Q: The target is BrxF, a P-loop-containing protein of the bacterial BREX-3 system.

Target sequence: MGIIIKSNMLAAEKDTYRLLVYCSAPSNIRDNAISINTKLAEKLLPLKPSRRTIRLEKCFNEIIDSIPEKSVIKDIDVLFNPDYKIDVFKMLTVSCKRKKFDLIWSGKLEDNSLVYSEEGLPDYHKYEIDCYDIVCVV

Starting nanobody, numbered sequentially along the chain: EVQLQASGGGLVQAGGSLRLSCAASRSIFNFLMIGWYRQAPGKQRELVASIFLFASPHYPDSVKGRFAISRDNAENTVYLQMNSLKPEDTAVYYCNTRENVTRRFWGQGTQVTVSS

Co-folded model of the target and the binder:
């Protein structure tokens, strides 16, 4: 079950195996985070469009395998592609249990939900925090 | 910073065609989304075509089958082919691009007028 904590409570939070989602990150964390969009695009571009959805999770996991344990990642917008029809946070939580990473969230946190993009756009998604094994930091 | 210049508007008879162009001041190859919006007098701005990185184009039902968005990454240019134009398509057309979910850029509009 997902929870929301304030940043001043992060050091007291002892459960570090769950996906940590920064809804607001200090500049030193943000500046040192590893951007995913370009790396993922490079792995998907050589594939035929019809294969990109099938290979998406594998491509993402290859990137995670190539970076240090407990890295912070950012810029995951490619995962929200309207053609892929995946549950991004389900994929992220599974991947995080394989090899630990933290995430800087570039979307919004509204009413206990992580919200990507805007209602009416093809890439709009809303993720109820309670449905995922995550810790959101505000 | 990205600057966008839309062009190709004009006056055309119903049933005719126009091709709009939107030139970007730098590479938009890895940008999340490129789209065309329109705004008719007294109405809200509406999305009429979009293409997301590695995705199929998307169109609302009002223009589906008549409009086609495309891009030329080498020229940093986005196109909107508009066929079978109707007087209801009369509007100012704007191109828009999103580098990511939080950063978006708008071009100046180009007027399209479809006479009956």
């Amino acid at each position: 079950m997902g929870i929301i904590i304030k940043s001043n409570m992060l050091a007291a939070e002892k459960d570090t195996y769950r996906l940590l989602v920064y809804c607001s990150a200090p500049s030193n964390i943000r500046d040192n985070a590893i951007s995913i969009n370009t790396k993922l695009a490079e792995k998907l571009l050589p594939l035929k469009p019809s294969r990109r959805t099938i290979r998406l999770e594998k491509c993402f996991n290859e990137i995670i395998d190539s970076i240090p344990e407990k890295s912070v990642i950012k810029d995951i917008d490619v995962l929200f592609n309207p053609d892929y029809k995946i549950d991004v946070f389900k994929m992220l939580t599974v991947s995080c249990k394989r090899k630990k990473f933290d995430l800087i969230w570039s979307g919004k946190l509204e009413d206990n939900s992580l919200v990507y993009s805007e209602e009416g756009l093809p890439d709009y998604h809303k993720y109820e925090i309670d449905c995922y094994d995550i810790v959101c930091v505000v | 910073e990205v600057q966008l210049q839309a062009s190709g508007g004009g006056l055309v008879q119903a049933g005719g065609s126009l091709r709009l162009s939107c030139a970007a001041s730098r590479s938009i190859f890895n940008f999340l989304m490129i789209g065309w919006y329109r705004q008719a007098p007294g109405k809200q701005r509406e999305l009429v075509a979009s293409i997301f990185l590695f995705a199929s184009p998307h169109y609302p039902d009002s223009v589906k089958g008549r409009f086609a968005i495309s891009r030329d990454n080498a020229e940093n240019t986005v196109y909107l082919q508009m066929n079978s134009l109707k007087p209801e398509d009369t509007a100012v057309y704007y191109c828009n691009t999103r580098e990511n979910v939080t950063r978006r850029f708008w071009g100046q509009g180009t007027q399209v007028t479809v006479s009956s």

A: All structures and binding outcomes here are predictions, with no experiment behind them.

Q: What happens with proline in place of the binder's Phe52, glycine in place of Ala55 and glutamate in place of Arg104?

A: Computed binding goes down. In the parent, Phe52 rests on target Pro82, Pro122 and Asp123, Ala55 meets target Pro82 and Asp83, and Arg104 forms a salt bridge with target Glu118. The mutant cannot be placed reliably, but losing a ring and reversing a paired charge are plausible costs.

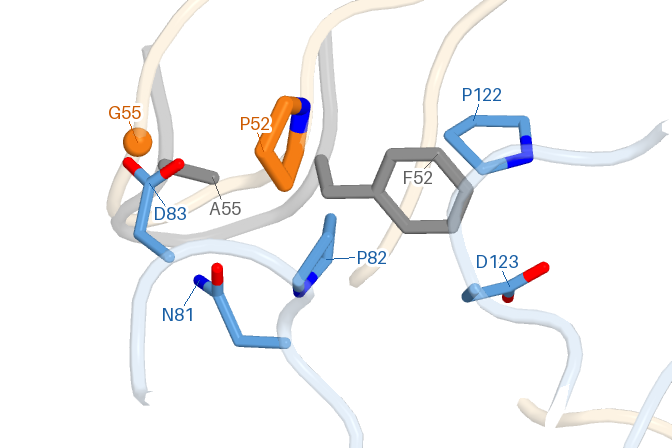
Proline in place of Phe52 and glycine in place of Ala55, with old side chains gray, new ones orange and target residues, including Pro82, Asp83 and Pro122, blue. The close-ups each come from a single predicted structure, whose polar contacts are dashed; only those that persist from model to model count as bonds in the text.

Q: What about valine in place of Leu32, tyrosine in place of His58 and asparagine in place of Arg103?

A: This is predicted to be beneficial, and the mutant becomes the parent. Val32 still meets target Asp77, Tyr58 keeps target Pro122 but leaves Pro82, and position 103 makes no lasting contact either way. Binder Asn30 gains a hydrogen bond to target Thr38, Met33 reaches target Asp123, and Phe52 trades target Pro122 for Phe80, so the benefit may be indirect.

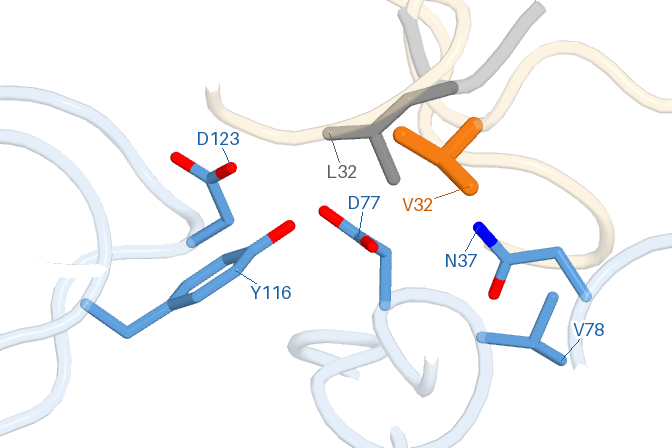
Valine in place of Leu32, with target Asn37, Asp77 and Val78.

Q: And arginine in place of Ser56, with serine in place of Asn100?

A: Computed binding goes down sharply. Arg56 keeps the backbone hydrogen bond to target Asp83 and turns the side-chain bond into a salt bridge. However, Ser100 loses asparagine's hydrogen bond to target Asp75, and packing on target Leu45, Phe80 and Asp123 diminishes. These losses may outweigh the new charge pair.

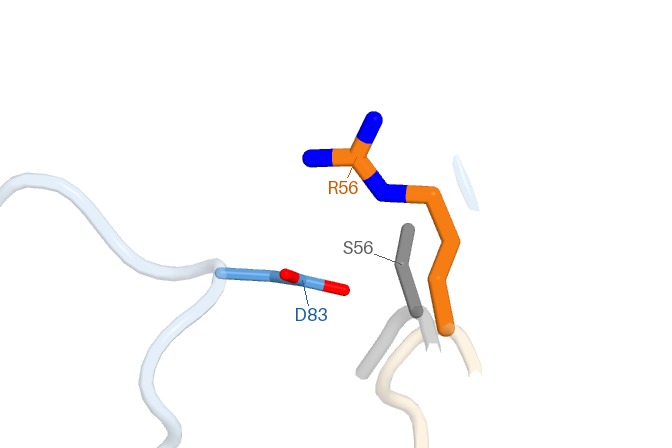
Arginine in place of Ser56, with target Asp83.

Q: How about serine in place of Val32, tyrosine in place of Phe54 and serine in place of Ala55?

A: Together they are predicted to be very damaging. Ser32 still meets target Asp77, but Ser55 loses alanine's contact with target Pro82. Phe54 lies against target Ala41, Leu44, Leu45 and Arg52, whereas tyrosine exchanges Leu44 and Arg52 for Val78. Its hydroxyl may suit this largely nonpolar, helical patch poorly.

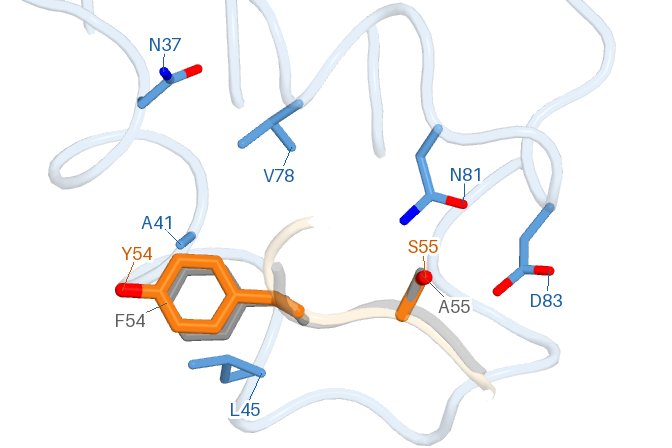
Tyrosine in place of Phe54 and serine in place of Ala55, with target Ala41, Leu45 and Val78, the parent overlaid on the new pose.

Q: What does tryptophan in place of Met33 do, alongside threonine in place of Asn100?

A: Computed binding goes up substantially, and both swaps carry forward. Met33, in CDR1, touches only target Asp123, while tryptophan's broad ring covers the loop of Leu121, Pro122 and Asp123. In CDR3, Thr100 replaces a hydrogen bond to target Asp75 with packing against Asp75 and Asp77. Val32 also reaches target Val78. The wider coverage probably helps, though neither swap is isolated.

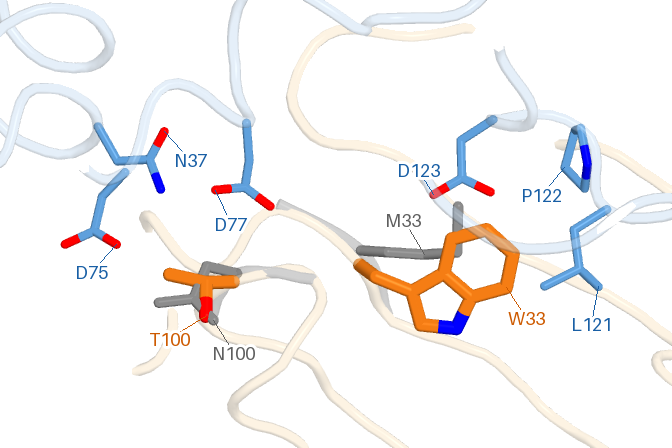
Tryptophan in place of Met33 and threonine in place of Asn100, with target Asp75, Asp77 and Leu121 to Asp123.

Q: What comes of glycine in place of both Phe54 and Thr100?

A: The pair is predicted to be strongly deleterious. Without side chains, position 54 gives up target Ala41, Leu44 and Leu45, and position 100 gives up target Asp75 and Asp77. Binder Ser56 also loses a hydrogen bond to target Asp83. Glycine may additionally loosen both loops.

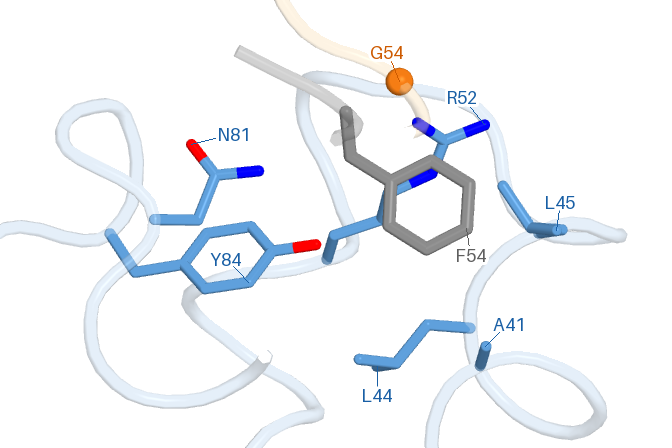
Glycine in place of Phe54, with target Ala41, Leu44, Leu45 and Arg52.

Q: And serine in place of Phe29, with leucine in place of Phe54?

A: This mutant is predicted to be advantageous and becomes the parent. Leu54 stays on target Ala41 and Leu44 and makes a backbone hydrogen bond to Asn81, though it leaves Leu45 and Arg52. Ser29 loses phenylalanine's contact with target Leu45, and contacts with target Thr38, Asp77 and Val78 thin out too. The backbone bond may help, but the contacts do not fully explain the gain.

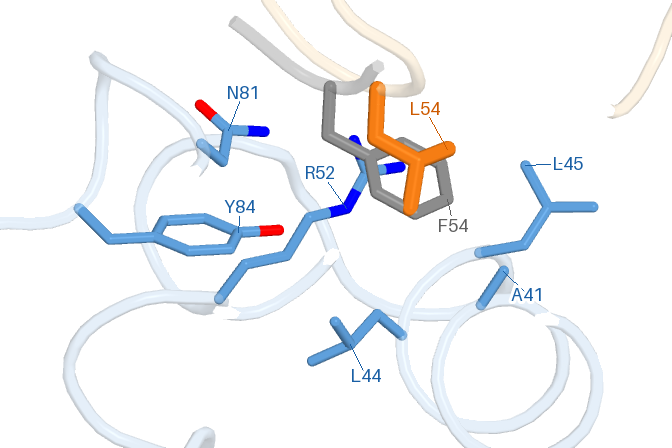
Leucine in place of Phe54, with target Ala41, Leu44 and Asn81.

Q: What about proline in place of Ala55 and isoleucine in place of Thr100?

A: Computed binding goes down steeply. Ala55 only grazes the target's Asn81 to Asp83 loop and Thr100 meets target Asp75; neither replacement holds a contact. Despite some new packing elsewhere, Trp33 comes off target Leu121, Pro122 and Asp123, suggesting that the swaps shift how the binder sits.

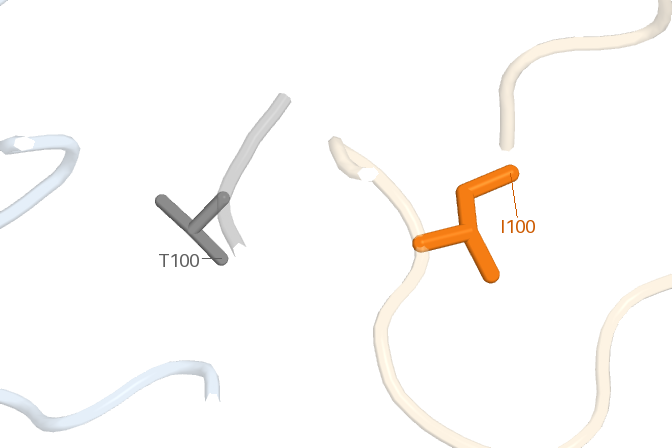
Isoleucine in place of Thr100, the parent overlaid on the new pose, with no target residue near enough to draw.

Q: And glutamine in place of Ala55, with leucine in place of Thr100?

A: These swaps are predicted to be severely damaging. No dependable model of the complex emerges, so the new contacts are unknown. Larger side chains might be hard to fit beside target Pro82 and Asp75.

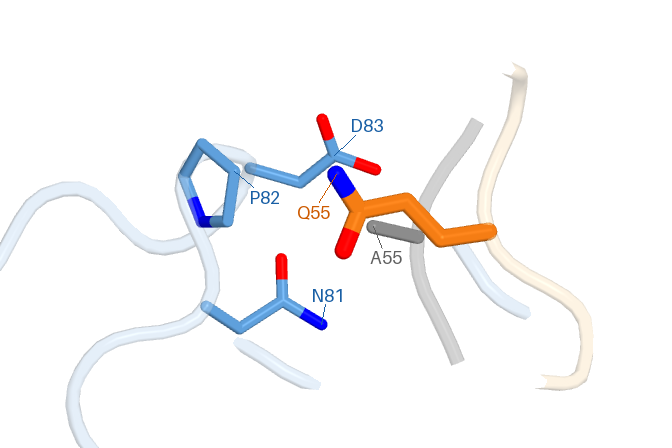
Glutamine in place of Ala55, overlaid on the parent's pose, with target Asn81, Pro82 and Asp83.

Q: How does asparagine in place of Ser56 fare with glycine in place of Thr102?

A: Computed binding goes down a long way. Asn56 loses serine's backbone hydrogen bond to target Asp83, and Gly102 loses threonine's contact with target Ser106. Leu54 gains target Leu45, but Trp33 leaves its target loop. The two small contacts may help hold the wider interface in position.

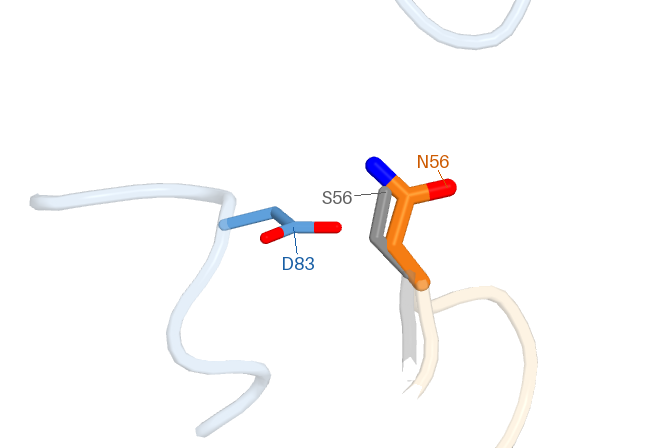
Asparagine in place of Ser56, with target Asp83.

Q: What about glutamate in place of Ser50, asparagine in place of Ala55 and histidine in place of Tyr58?

A: The combination is predicted to be highly deleterious. In the parent, Tyr58 rests on target Pro122, Ser50 brushes it, and Ala55 skims the loop around target Pro82. The mutant's placement is uncertain, so repulsion between Glu50 and target Asp123 is only a possibility.

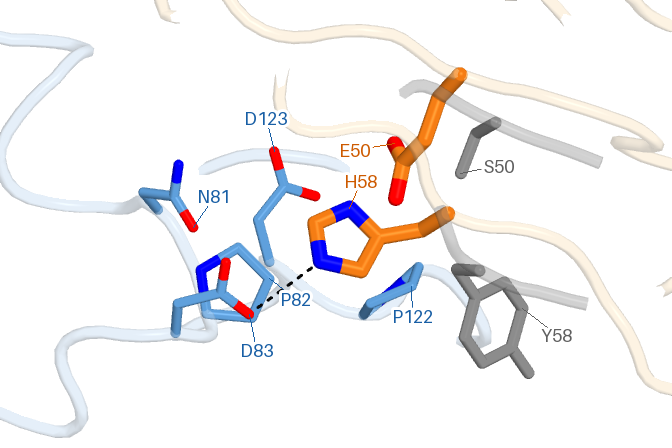
Histidine in place of Tyr58 and glutamate in place of Ser50, with target Pro82, Pro122 and Asp123.

Q: And phenylalanine in place of Leu54, valine in place of Ala55 and alanine in place of Thr100?

A: Computed binding goes down heavily, with no trustworthy pose to inspect. Phe54 fits against target Ala41 and Leu44 in earlier parents, so suspicion falls more on the branched Val55 or on trimming the threonine that meets target Asp75.

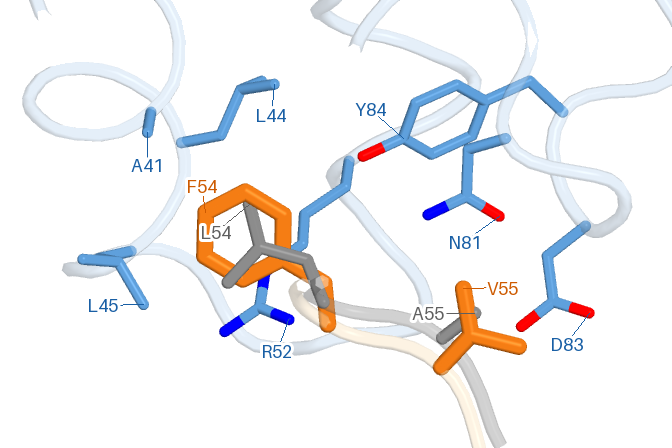
Phenylalanine in place of Leu54 and valine in place of Ala55, with target Ala41, Leu44, Asn81 and Asp83.

Q: What follows from serine in place of Asn30 and proline in place of Phe52?

A: The result is predicted to be very damaging. Position 30 loses only a glancing contact with target Thr38. Phe52, however, nestles among target Asp77, Phe80, Asn81, Pro82 and Asp123, while proline merely grazes Pro82. Removing that central ring seems the likelier cause.

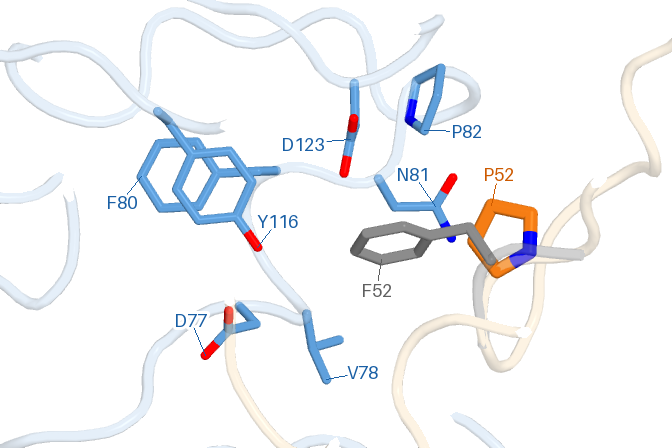
Proline in place of Phe52, with target Asp77, Phe80, Asn81, Pro82 and Asp123.

Q: How about leucine in place of Arg98 and arginine in place of Val101?

A: Computed binding goes down greatly. Arg98 forms salt bridges with target Glu118 and Asp123 and a hydrogen bond with Ser117; leucine just rests on target Asp77. Arg101 pairs with target Asp123 but loses valine's backbone bond to Asp77 and its packing against Ser106 and Tyr116. Binder Trp33 also disengages. Moving the positive charge apparently cannot replace the original network.

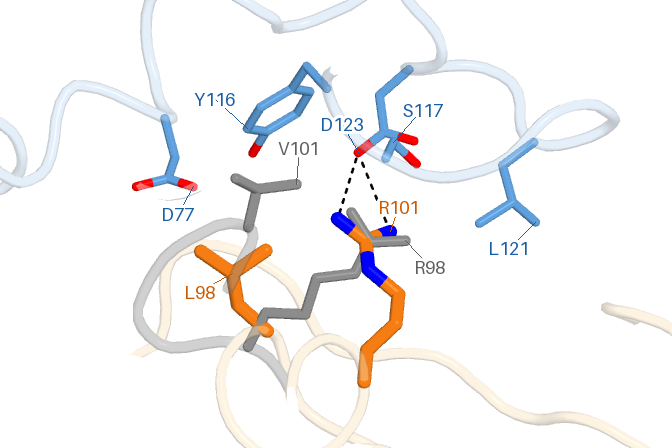
Arginine in place of Val101 and leucine in place of Arg98, with target Asp77, Tyr116 and Asp123, the parent overlaid on the new pose.

Q: And methionine in place of Ser50, with tyrosine in place of Thr100?

A: This mutant is predicted to be strongly deleterious, and its position on the target is unresolved. Both swaps add bulk where small residues approach target Pro122 and Asp75, so crowding is a reasonable guess.

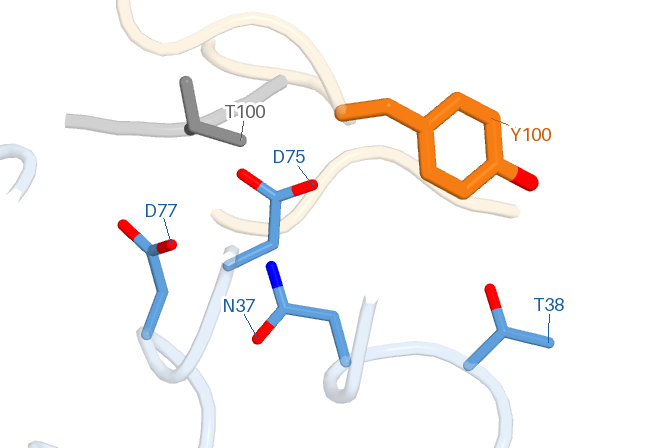
Tyrosine in place of Thr100, overlaid on the parent's pose, with target Asn37, Thr38, Asp75 and Asp77.

Q: What happens with phenylalanine in place of Trp33, asparagine in place of Thr100 and aspartate in place of Arg104?

A: Computed binding goes down sharply. The smaller ring only brushes target Asp123, Asn100 hardly reaches target Asp75, and Asp104 loses the salt bridge to target Glu118. Binder Tyr37 gains target Leu121, apparently too little to compensate.

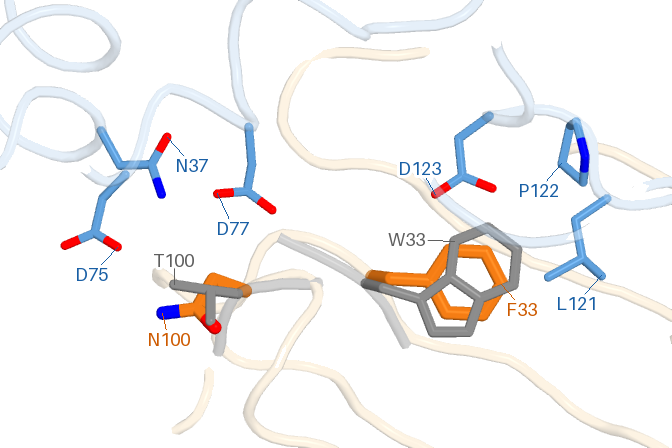
Phenylalanine in place of Trp33 and asparagine in place of Thr100, with target Asp75, Asp77 and Leu121 to Asp123.

Q: What about proline in place of Phe52 and glutamate in place of Arg104?

A: The pair is predicted to be severely damaging. Of the ring's partners, Pro52 keeps only target Pro82. Glu104 loses the salt bridge to target Glu118, which its negative charge may now repel.

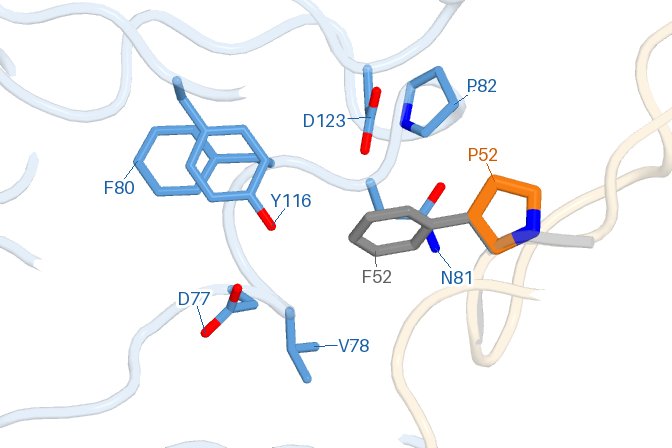
Proline in place of Phe52, with target Phe80, Asn81, Pro82 and Asp123.

Q: And phenylalanine in place of Trp33, with proline in place of Phe52?

A: Computed binding goes down by a wide margin. Phe33 scarcely reaches target Asp123 and Pro52 holds only target Pro82, although Leu54 gains target Leu45. Shrinking both side chains probably hollows out the middle of the interface.

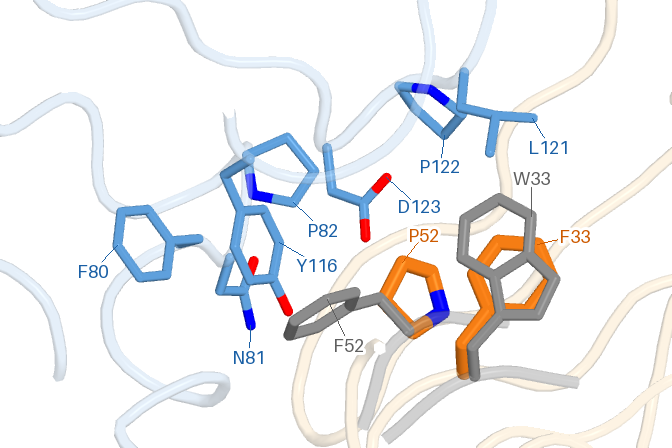
Proline in place of Phe52 and phenylalanine in place of Trp33, with target Phe80 to Pro82 and Leu121 to Asp123.

Q: Which design comes out best?

A: The parent that introduces Ser29 and Leu54, whose computed binding is far above the starting nanobody's. It also carries Val32, Trp33, Tyr58, Thr100 and Asn103, and its interface is modelled with confidence.

Final sequence: EVQLQASGGGLVQAGGSLRLSCAASRSISNFVWIGWYRQAPGKQRELVASIFLLASPYYPDSVKGRFAISRDNAENTVYLQMNSLKPEDTAVYYCNTRETVTNRFWGQGTQVTVSS

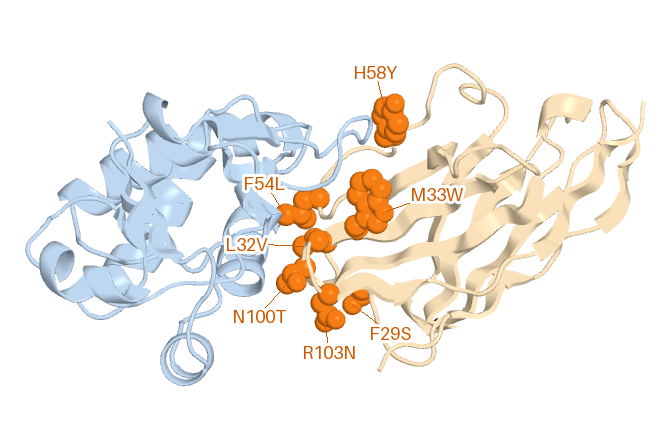
The final complex, with the target pale blue, the binder pale orange and side chains that differ from the start as orange spheres.

Q: What does this target want from a binder?

A: The predictions favor a large aromatic core: Trp33 across the target's Leu121 to Asp123 loop, and Phe52 between that loop and target Phe80 to Pro82. Binder Leu47 and Tyr58 add packing around target Pro122. Position 54 suits a hydrophobic side chain, leucine or phenylalanine, against target Ala41 and Leu44.

Around this core, they favor positive charge, with Arg98 and Arg104 facing the acidic patch of target Glu118 and Asp123. Backbone hydrogen bonds tie Leu53 and Leu54 to target Asn81, Ser56 to target Asp83, and Val101 to target Asp77. Compact residues appear to suit the nearby positions, notably Ala55, Thr100 and Thr102.

They disfavor mutants with proline at 52, a smaller ring at 33, glycine or tyrosine at 54, bulk at 50 or 100, an acid at 104, or replacements for Ala55 or Arg98. Because every mutant combines swaps, each of these preferences remains an inference.